Side-chain replacements in a minibinder designed against gluconokinase

The target was gluconokinase from Erythrobacteraceae, an enzyme that phosphorylates gluconate. The site was a surface formed by two helical stretches and neighbouring loops, and the binder had 72 residues. All structures and binding outcomes came from computation, and nothing was tested at the bench.

Target sequence, possibly one domain of the protein: MGPSGCGKSTLARALAAYGGWPMLEGDDHHPPRNKAKLARGVPLTEQDRVPFLDSIGRSIRASARPVVVSCSALRRAHREQLRRYARDILFAWVDVPADELDRRIRRRSDHFMPPSLLGDQLETLEPPARPERFVRIDGRLSTADQLRVVLSHLESCPRRRGRAAGRSVSWNCRQQPVIR

Starting binder: NPPYRIVQFLAQKLREEGIDADRYFPKDDDGNLRAGYFLEDVSDEDMEEIERAKRRLVSDPRFFRELDRYLR

Computed backbone of the complex, before any changes:
Amino acid sequence: MGPSGCGKSTLARALAAYGGWPMLEGDDHHPPRNKAKLARGVPLTEQDRVPFLDSIGRSIRASARPVVVSCSALRRAHREQLRRYARDILFAWVDVPADELDRRIRRRSDHFMPPSLLGDQLETLEPPARPERFVRIDGRLSTADQLRVVLSHLESCPRRRGRAAGRSVSWNCRQQPVIR
Amino acid sequence: NPPYRIVQFLAQKLREEGIDADRYFPKDDDGNLRAGYFLEDVSDEDMEEIERAKRRLVSDPRFFRELDRYLR
Repeated sequence: MGPSGCGKSTLARALAAYGGWPMLEGDDHHPPRNKAKLARGVPLTEQDRVPFLDSIGRSIRASARPVVVSCSALRRAHREQLRRYARDILFAWVDVPADELDRRIRRRSDHFMPPSLLGDQLETLEPPARPERFVRIDGRLSTADQLRVVLSHLESCPRRRGRAAGRSVSWNCRQQPVIR
Repeated sequence: NPPYRIVQFLAQKLREEGIDADRYFPKDDDGNLRAGYFLEDVSDEDMEEIERAKRRLVSDPRFFRELDRYLR
């Protein structure tokens, strides 16, 4: 999770590639009405986000395997709504300082996320905190080092498996929104 | 493309561990390993071997340094 430009989709794709896990791009779960608002640069309301988050949550619940999700989930209420669908969600918070995010957005030729929307996202952002299950990832690290941090955290939180076969399977990433 | 290159790097490292990565990772139409592969139809025994090898690889500090260079 995290604001636009933090690199959450890059990390999510890297993690899914390493684990051989399916990936969900959260933005693909917006209904046409939300997509139209975003295309006009109009901020979504909390009411607009409800069906979007439920669509993601249903896809997480339907997956029989670990799934990696790229979703902003900037507010605690957004993360709580996703947790209704899966109890084992780990939130990977890709943390980038606001000035670094601003520099990244100004350097992009991509107009999908105009700089004016960054201010709104930073005001909306409620960083994960205990008792939420999360890992903070320094978004200035290389992709390889960000992956190392997530994998080290997943290794320390194994599913209940007993001692059979020395399984290295971590917590199921299908419950882990990784935010753009 | 980092996801595609991560799969290639992992397949190379698994071959060095004695695992026949070509048996377990799907390929695209050009014969290259696909990004976002799924290890369906892999026996439980084979899956455990792959996961043990992954644990050995990631426990070595050199793994992530080499991956970082490979992705550059």

Initially, binder helix 1 (P3, I6, V7) lay against target R13, A14 and A17, and a binder loop covered target G20 to P22 and R65. Helix 2 met target Y18, while helix 3 ran along target S142 to L151. Every replacement below was in the binder.

Round 1. Y37K replaced a loop tyrosine that rested on target G20, and V58A shortened a helix 2 valine that touched target Y18. The variant was a better predicted binder and became the running best. K37 had no lasting contact and A58 only grazed Y18, but binder F63 now packed against that tyrosine. The smaller alanine may have made room for F63, although neither replacement was tested alone.

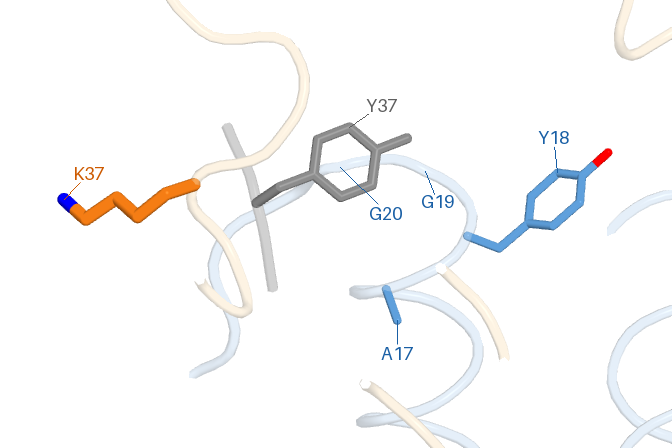
Y37K beside target A17 to G20, with the old side chain gray, the new one orange and target residues blue. The close-ups each come from a single predicted structure, whose polar contacts are dashed; a bond that most other predictions lack is treated as absent in the text.

Round 2. Y24F in the loop and E48R in helix 2 altered residues with no steady hold on the target. Predicted binding was about the same, and neither was kept. The new side chains also stayed clear, which probably explains why losing a hydroxyl and reversing a charge mattered little.

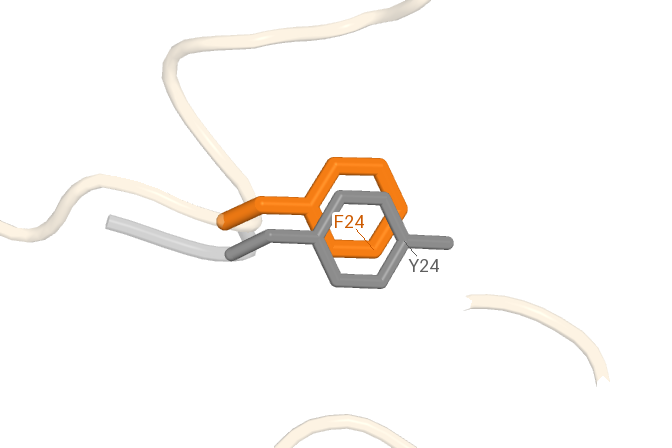
Y24F, with no target residue near enough to be drawn.

Round 3. F38I exchanged a loop phenylalanine that, in the running best, only brushed target G20 and R65. The result was a comparable predicted binder and was not adopted. I38 settled against G20, suggesting that a branched aliphatic side chain served here as well as a ring.

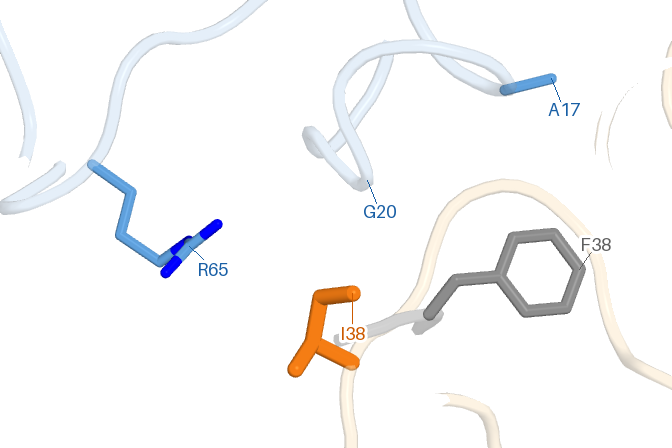
F38I with target A17, G20 and R65.

Round 4. L10Q in helix 1 and L39F in the loop replaced leucines in light contact with target Y18 and G19, respectively. This pair gave a poorer predicted binder and was dropped. Q10 packed on Y18 and hydrogen-bonded to its backbone, while F39 lay against G19 and G20. These added contacts did not explain the loss, though partly burying a polar amide may have carried a cost.

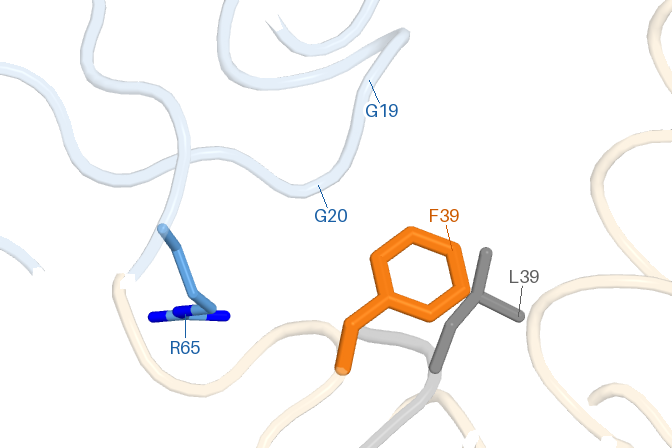
L39F with target G19, G20 and R65.

Round 5. K54P and R55Q changed adjacent helix 2 residues. K54 had packed on target Y18 and hydrogen-bonded to its backbone, and R55 had rested against target E155. The variant was a far poorer predicted binder and was discarded. It could not be placed reliably on the target. Proline lacks the lysine's amino group and tends to break helices, while glutamine lacks a charge to complement E155, so either could have contributed.

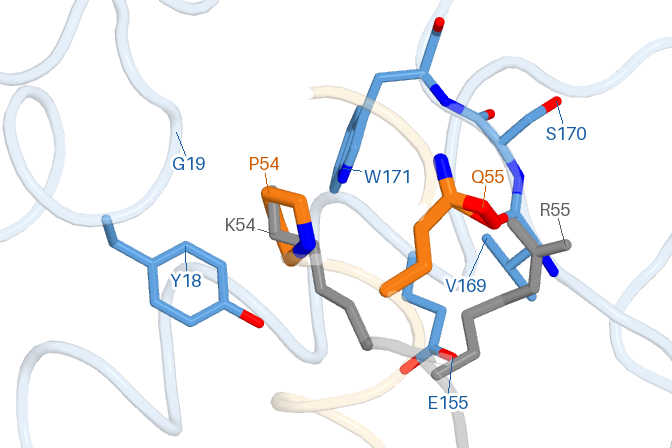
K54P and R55Q with target Y18, G19, E155 and V169 to W171.

Round 6. L39M replaced the loop leucine that skimmed target G19, and F64W enlarged a helix 3 residue seated on target R148 and L151. Predicted binding hardly moved, so the running best stood. M39 lightly touched G20 and R65, while W64 spanned Y18, L147, R148 and L151. This largely nonpolar patch apparently accommodated a bigger ring, with no net benefit from the pair.

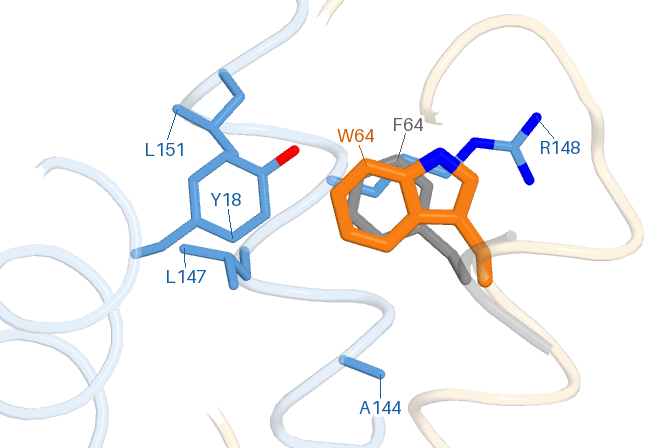
F64W with target Y18, A144, L147, R148 and L151.

Round 7. G36N added a side chain at a loop position without steady target contact. The variant was neither a better nor a poorer predicted binder and was set aside. N36 just reached target W21 and P22, and binder R55 came near the likewise positive target R161. Both effects may have been small, or they may have cancelled.

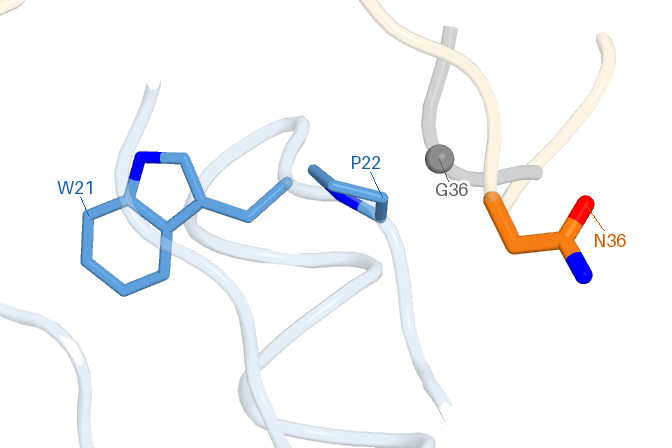
G36N with target W21 and P22.

Round 8. F64S removed the helix 3 ring that lay on target R148 and L151. A far poorer predicted binder resulted, and F64 was retained. No dependable binding arrangement emerged. A small, polar serine presumably could not cover the leucine and the aliphatic part of the arginine.

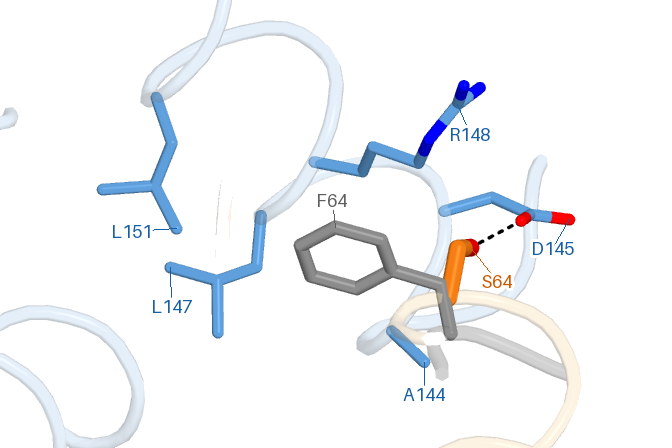
F64S with target A144, D145, L147, R148 and L151.

Round 9. V7T in helix 1 and F63N in helix 3 put polar groups in place of residues packed on target A17 and Y18, respectively. Together they made a far poorer predicted binder, which was rejected. The binder shifted, T7 scarcely reached A17, and N63 lost hold of the target. New hydrogen bonds, from binder K54's backbone to Y18 and from its side chain to the target G19 backbone, apparently did not offset the lost packing.

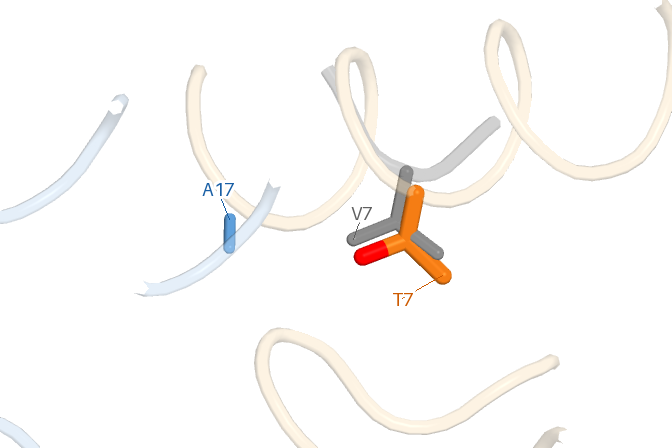
V7T with target A17.

Round 10. F64Q placed glutamine where the helix 3 phenylalanine met target R148 and L151. This was a far poorer predicted binder and went no further. Its position on the target was uncertain. Glutamine is longer than serine, so the shared outcome suggested that reach could not substitute for a broad nonpolar face.

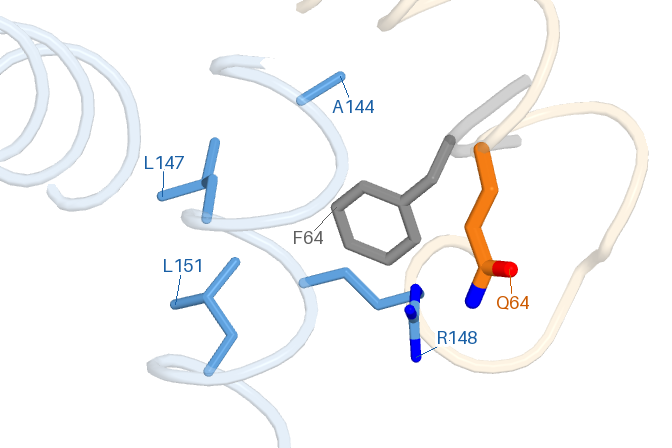
F64Q laid onto the earlier design's pose, with target A144, L147, R148 and L151.

Round 11. G36V changed the loop glycine that made no steady contact, and K54N shortened the helix 2 lysine bonded to the target Y18 backbone. The variant was a much poorer predicted binder and was abandoned. No trustworthy complex was obtained. Asparagine may have been too short to replace the lysine, but valine could also have strained the loop.

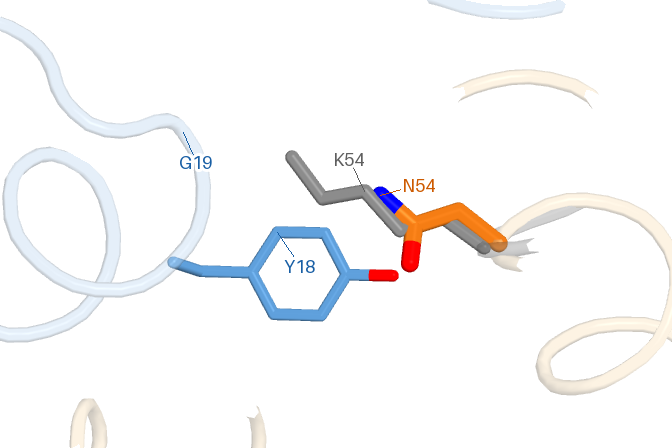
K54N laid onto the earlier design's pose, with target Y18 and G19.

Round 12. F38R replaced the loop residue that grazed target G20 and R65, and F63H replaced the helix 3 ring on target Y18. The variant was an equivalent predicted binder and was not carried forward. In a shifted pose, R38 lay against R65 despite their like charges, H63 hydrogen-bonded to Y18, and binder F64 also reached Y18. Histidine may have been tolerated because it preserved an aromatic ring.

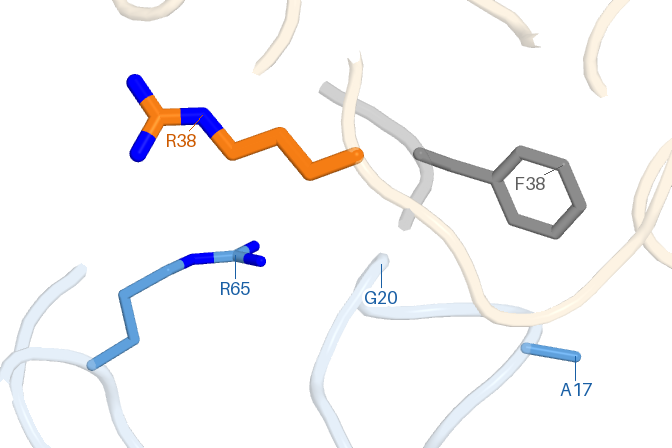
F38R with target A17, G20 and R65.

Round 13. I6Q altered the helix 1 isoleucine nestled among target A14, A17 and Y18. On its own, it produced a far poorer predicted binder, so I6 stayed. The variant had no well-defined placement. Two methyl groups and a tyrosine ring probably offered an amide little in return for shedding its water.

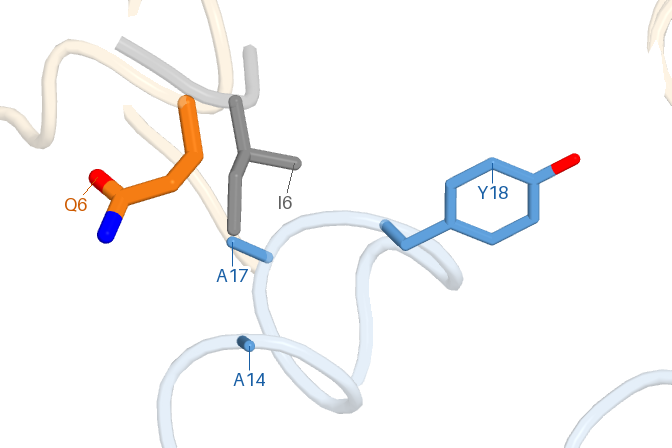
I6Q laid onto the earlier design's pose, with target A14, A17 and Y18.

Round 14. K54S cut back the helix 2 lysine that both packed on target Y18 and bonded to its backbone. This too was a far poorer predicted binder and was not kept. The binding geometry was unresolved. As a lone replacement, it implicated K54 directly: serine, like proline and asparagine, probably lacked the reach and charge needed there.

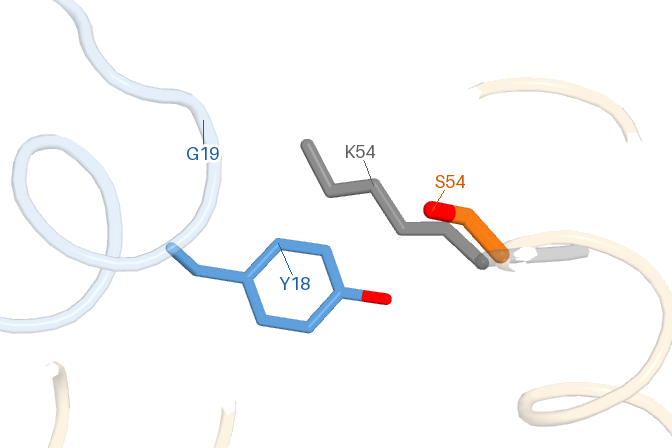
K54S laid onto the earlier design's pose, with target Y18 and G19.

Round 15. L10M in helix 1 and F63I in helix 3 changed two neighbours of target Y18, the leucine touching it lightly and the phenylalanine packing against it. The pair yielded a far poorer predicted binder, leaving the running best unchanged. M10 packed on Y18, but I63 hardly reached it. The binder moved, bringing its A35 onto target A17 and switching its K54 hydrogen bond from the Y18 backbone to that of G19. Together with rounds 9 and 12, this suggested a preference for a ring at position 63, though no replacement there was isolated.

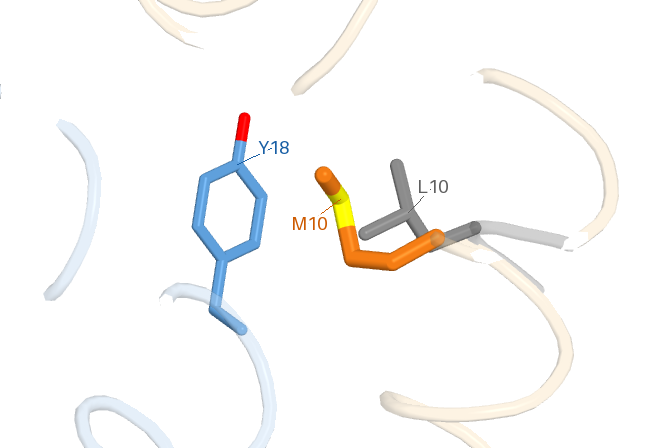
L10M with target Y18.

Round 16. F64M and L67A changed helix 3 residues resting on target R148 and L151, and on target A144, respectively. The outcome was a far poorer predicted binder, and both were dropped. The complex could not be modelled with confidence. Each replacement reduced nonpolar bulk along the same target helix, so either or both may have been responsible.

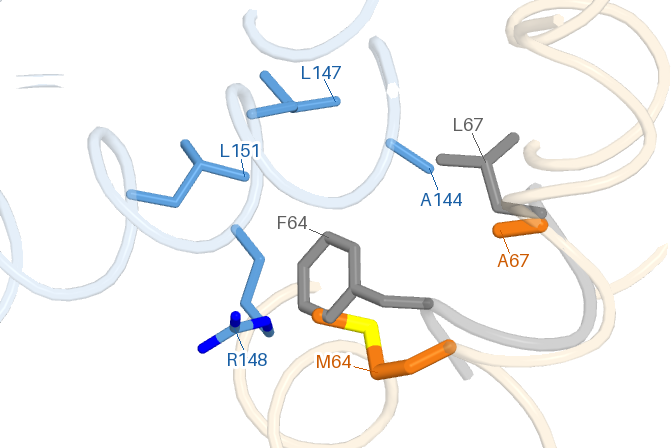
F64M and L67A laid onto the earlier design's pose, with target A144, L147, R148 and L151.

Round 17. P2M replaced a proline at the start of helix 1 that had no steady target contact, and F38I again replaced the loop ring brushing target G20 and R65. This combination was a better predicted binder and became the running best. M2 stretched across target T10, R13 and A14, while I38 packed on G20. Since F38I alone had made little difference, the gain probably came from methionine extending the nonpolar interface.

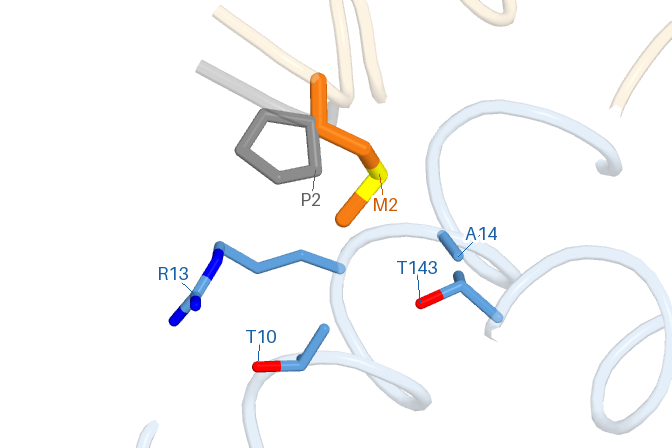
P2M with target T10, R13, A14 and T143.

Round 18. I50F enlarged a helix 2 residue that had no lasting contact with the target. The variant was a better predicted binder and was adopted. F50 made only glancing contact with target G19, too little to explain the gain clearly.

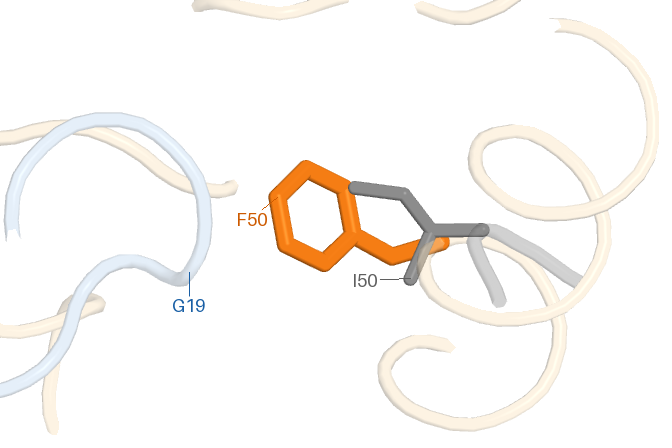
I50F with target G19.

The round 18 design, carrying P2M, Y37K, F38I, I50F and V58A, was the best overall. It was a far better predicted binder than the starting design, with a confidently modelled interface.

Final binder: NMPYRIVQFLAQKLREEGIDADRYFPKDDDGNLRAGKILEDVSDEDMEEFERAKRRLASDPRFFRELDRYLR

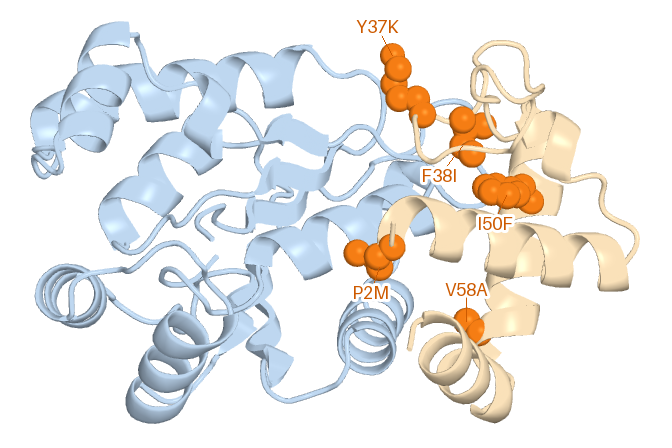
The final complex, with the target pale blue, the binder pale orange and side chains that differ from the start as orange spheres.

The predictions favored a mostly nonpolar surface surrounding target Y18 and covering both helical stretches. Single replacements gave the clearest evidence, supporting hydrophobic I6 against target A14, A17 and Y18, a long, positive K54 beside Y18, and a large aromatic at binder position 64 over target L147, R148 and L151. Paired replacements more tentatively supported a ring at binder position 63 and methionine at position 2. Binder V7, L10 and L67 supplied further packing, and D68, never varied, hydrogen-bonded to target S142. Loop position 38 was more permissive, and in the final model its backbone bonded to target G20 and R65. The predictions disfavored polar side chains at binder positions 6 and 64 and shorter ones at 54, and added hydrogen bonds did not rescue variants that lost nonpolar packing.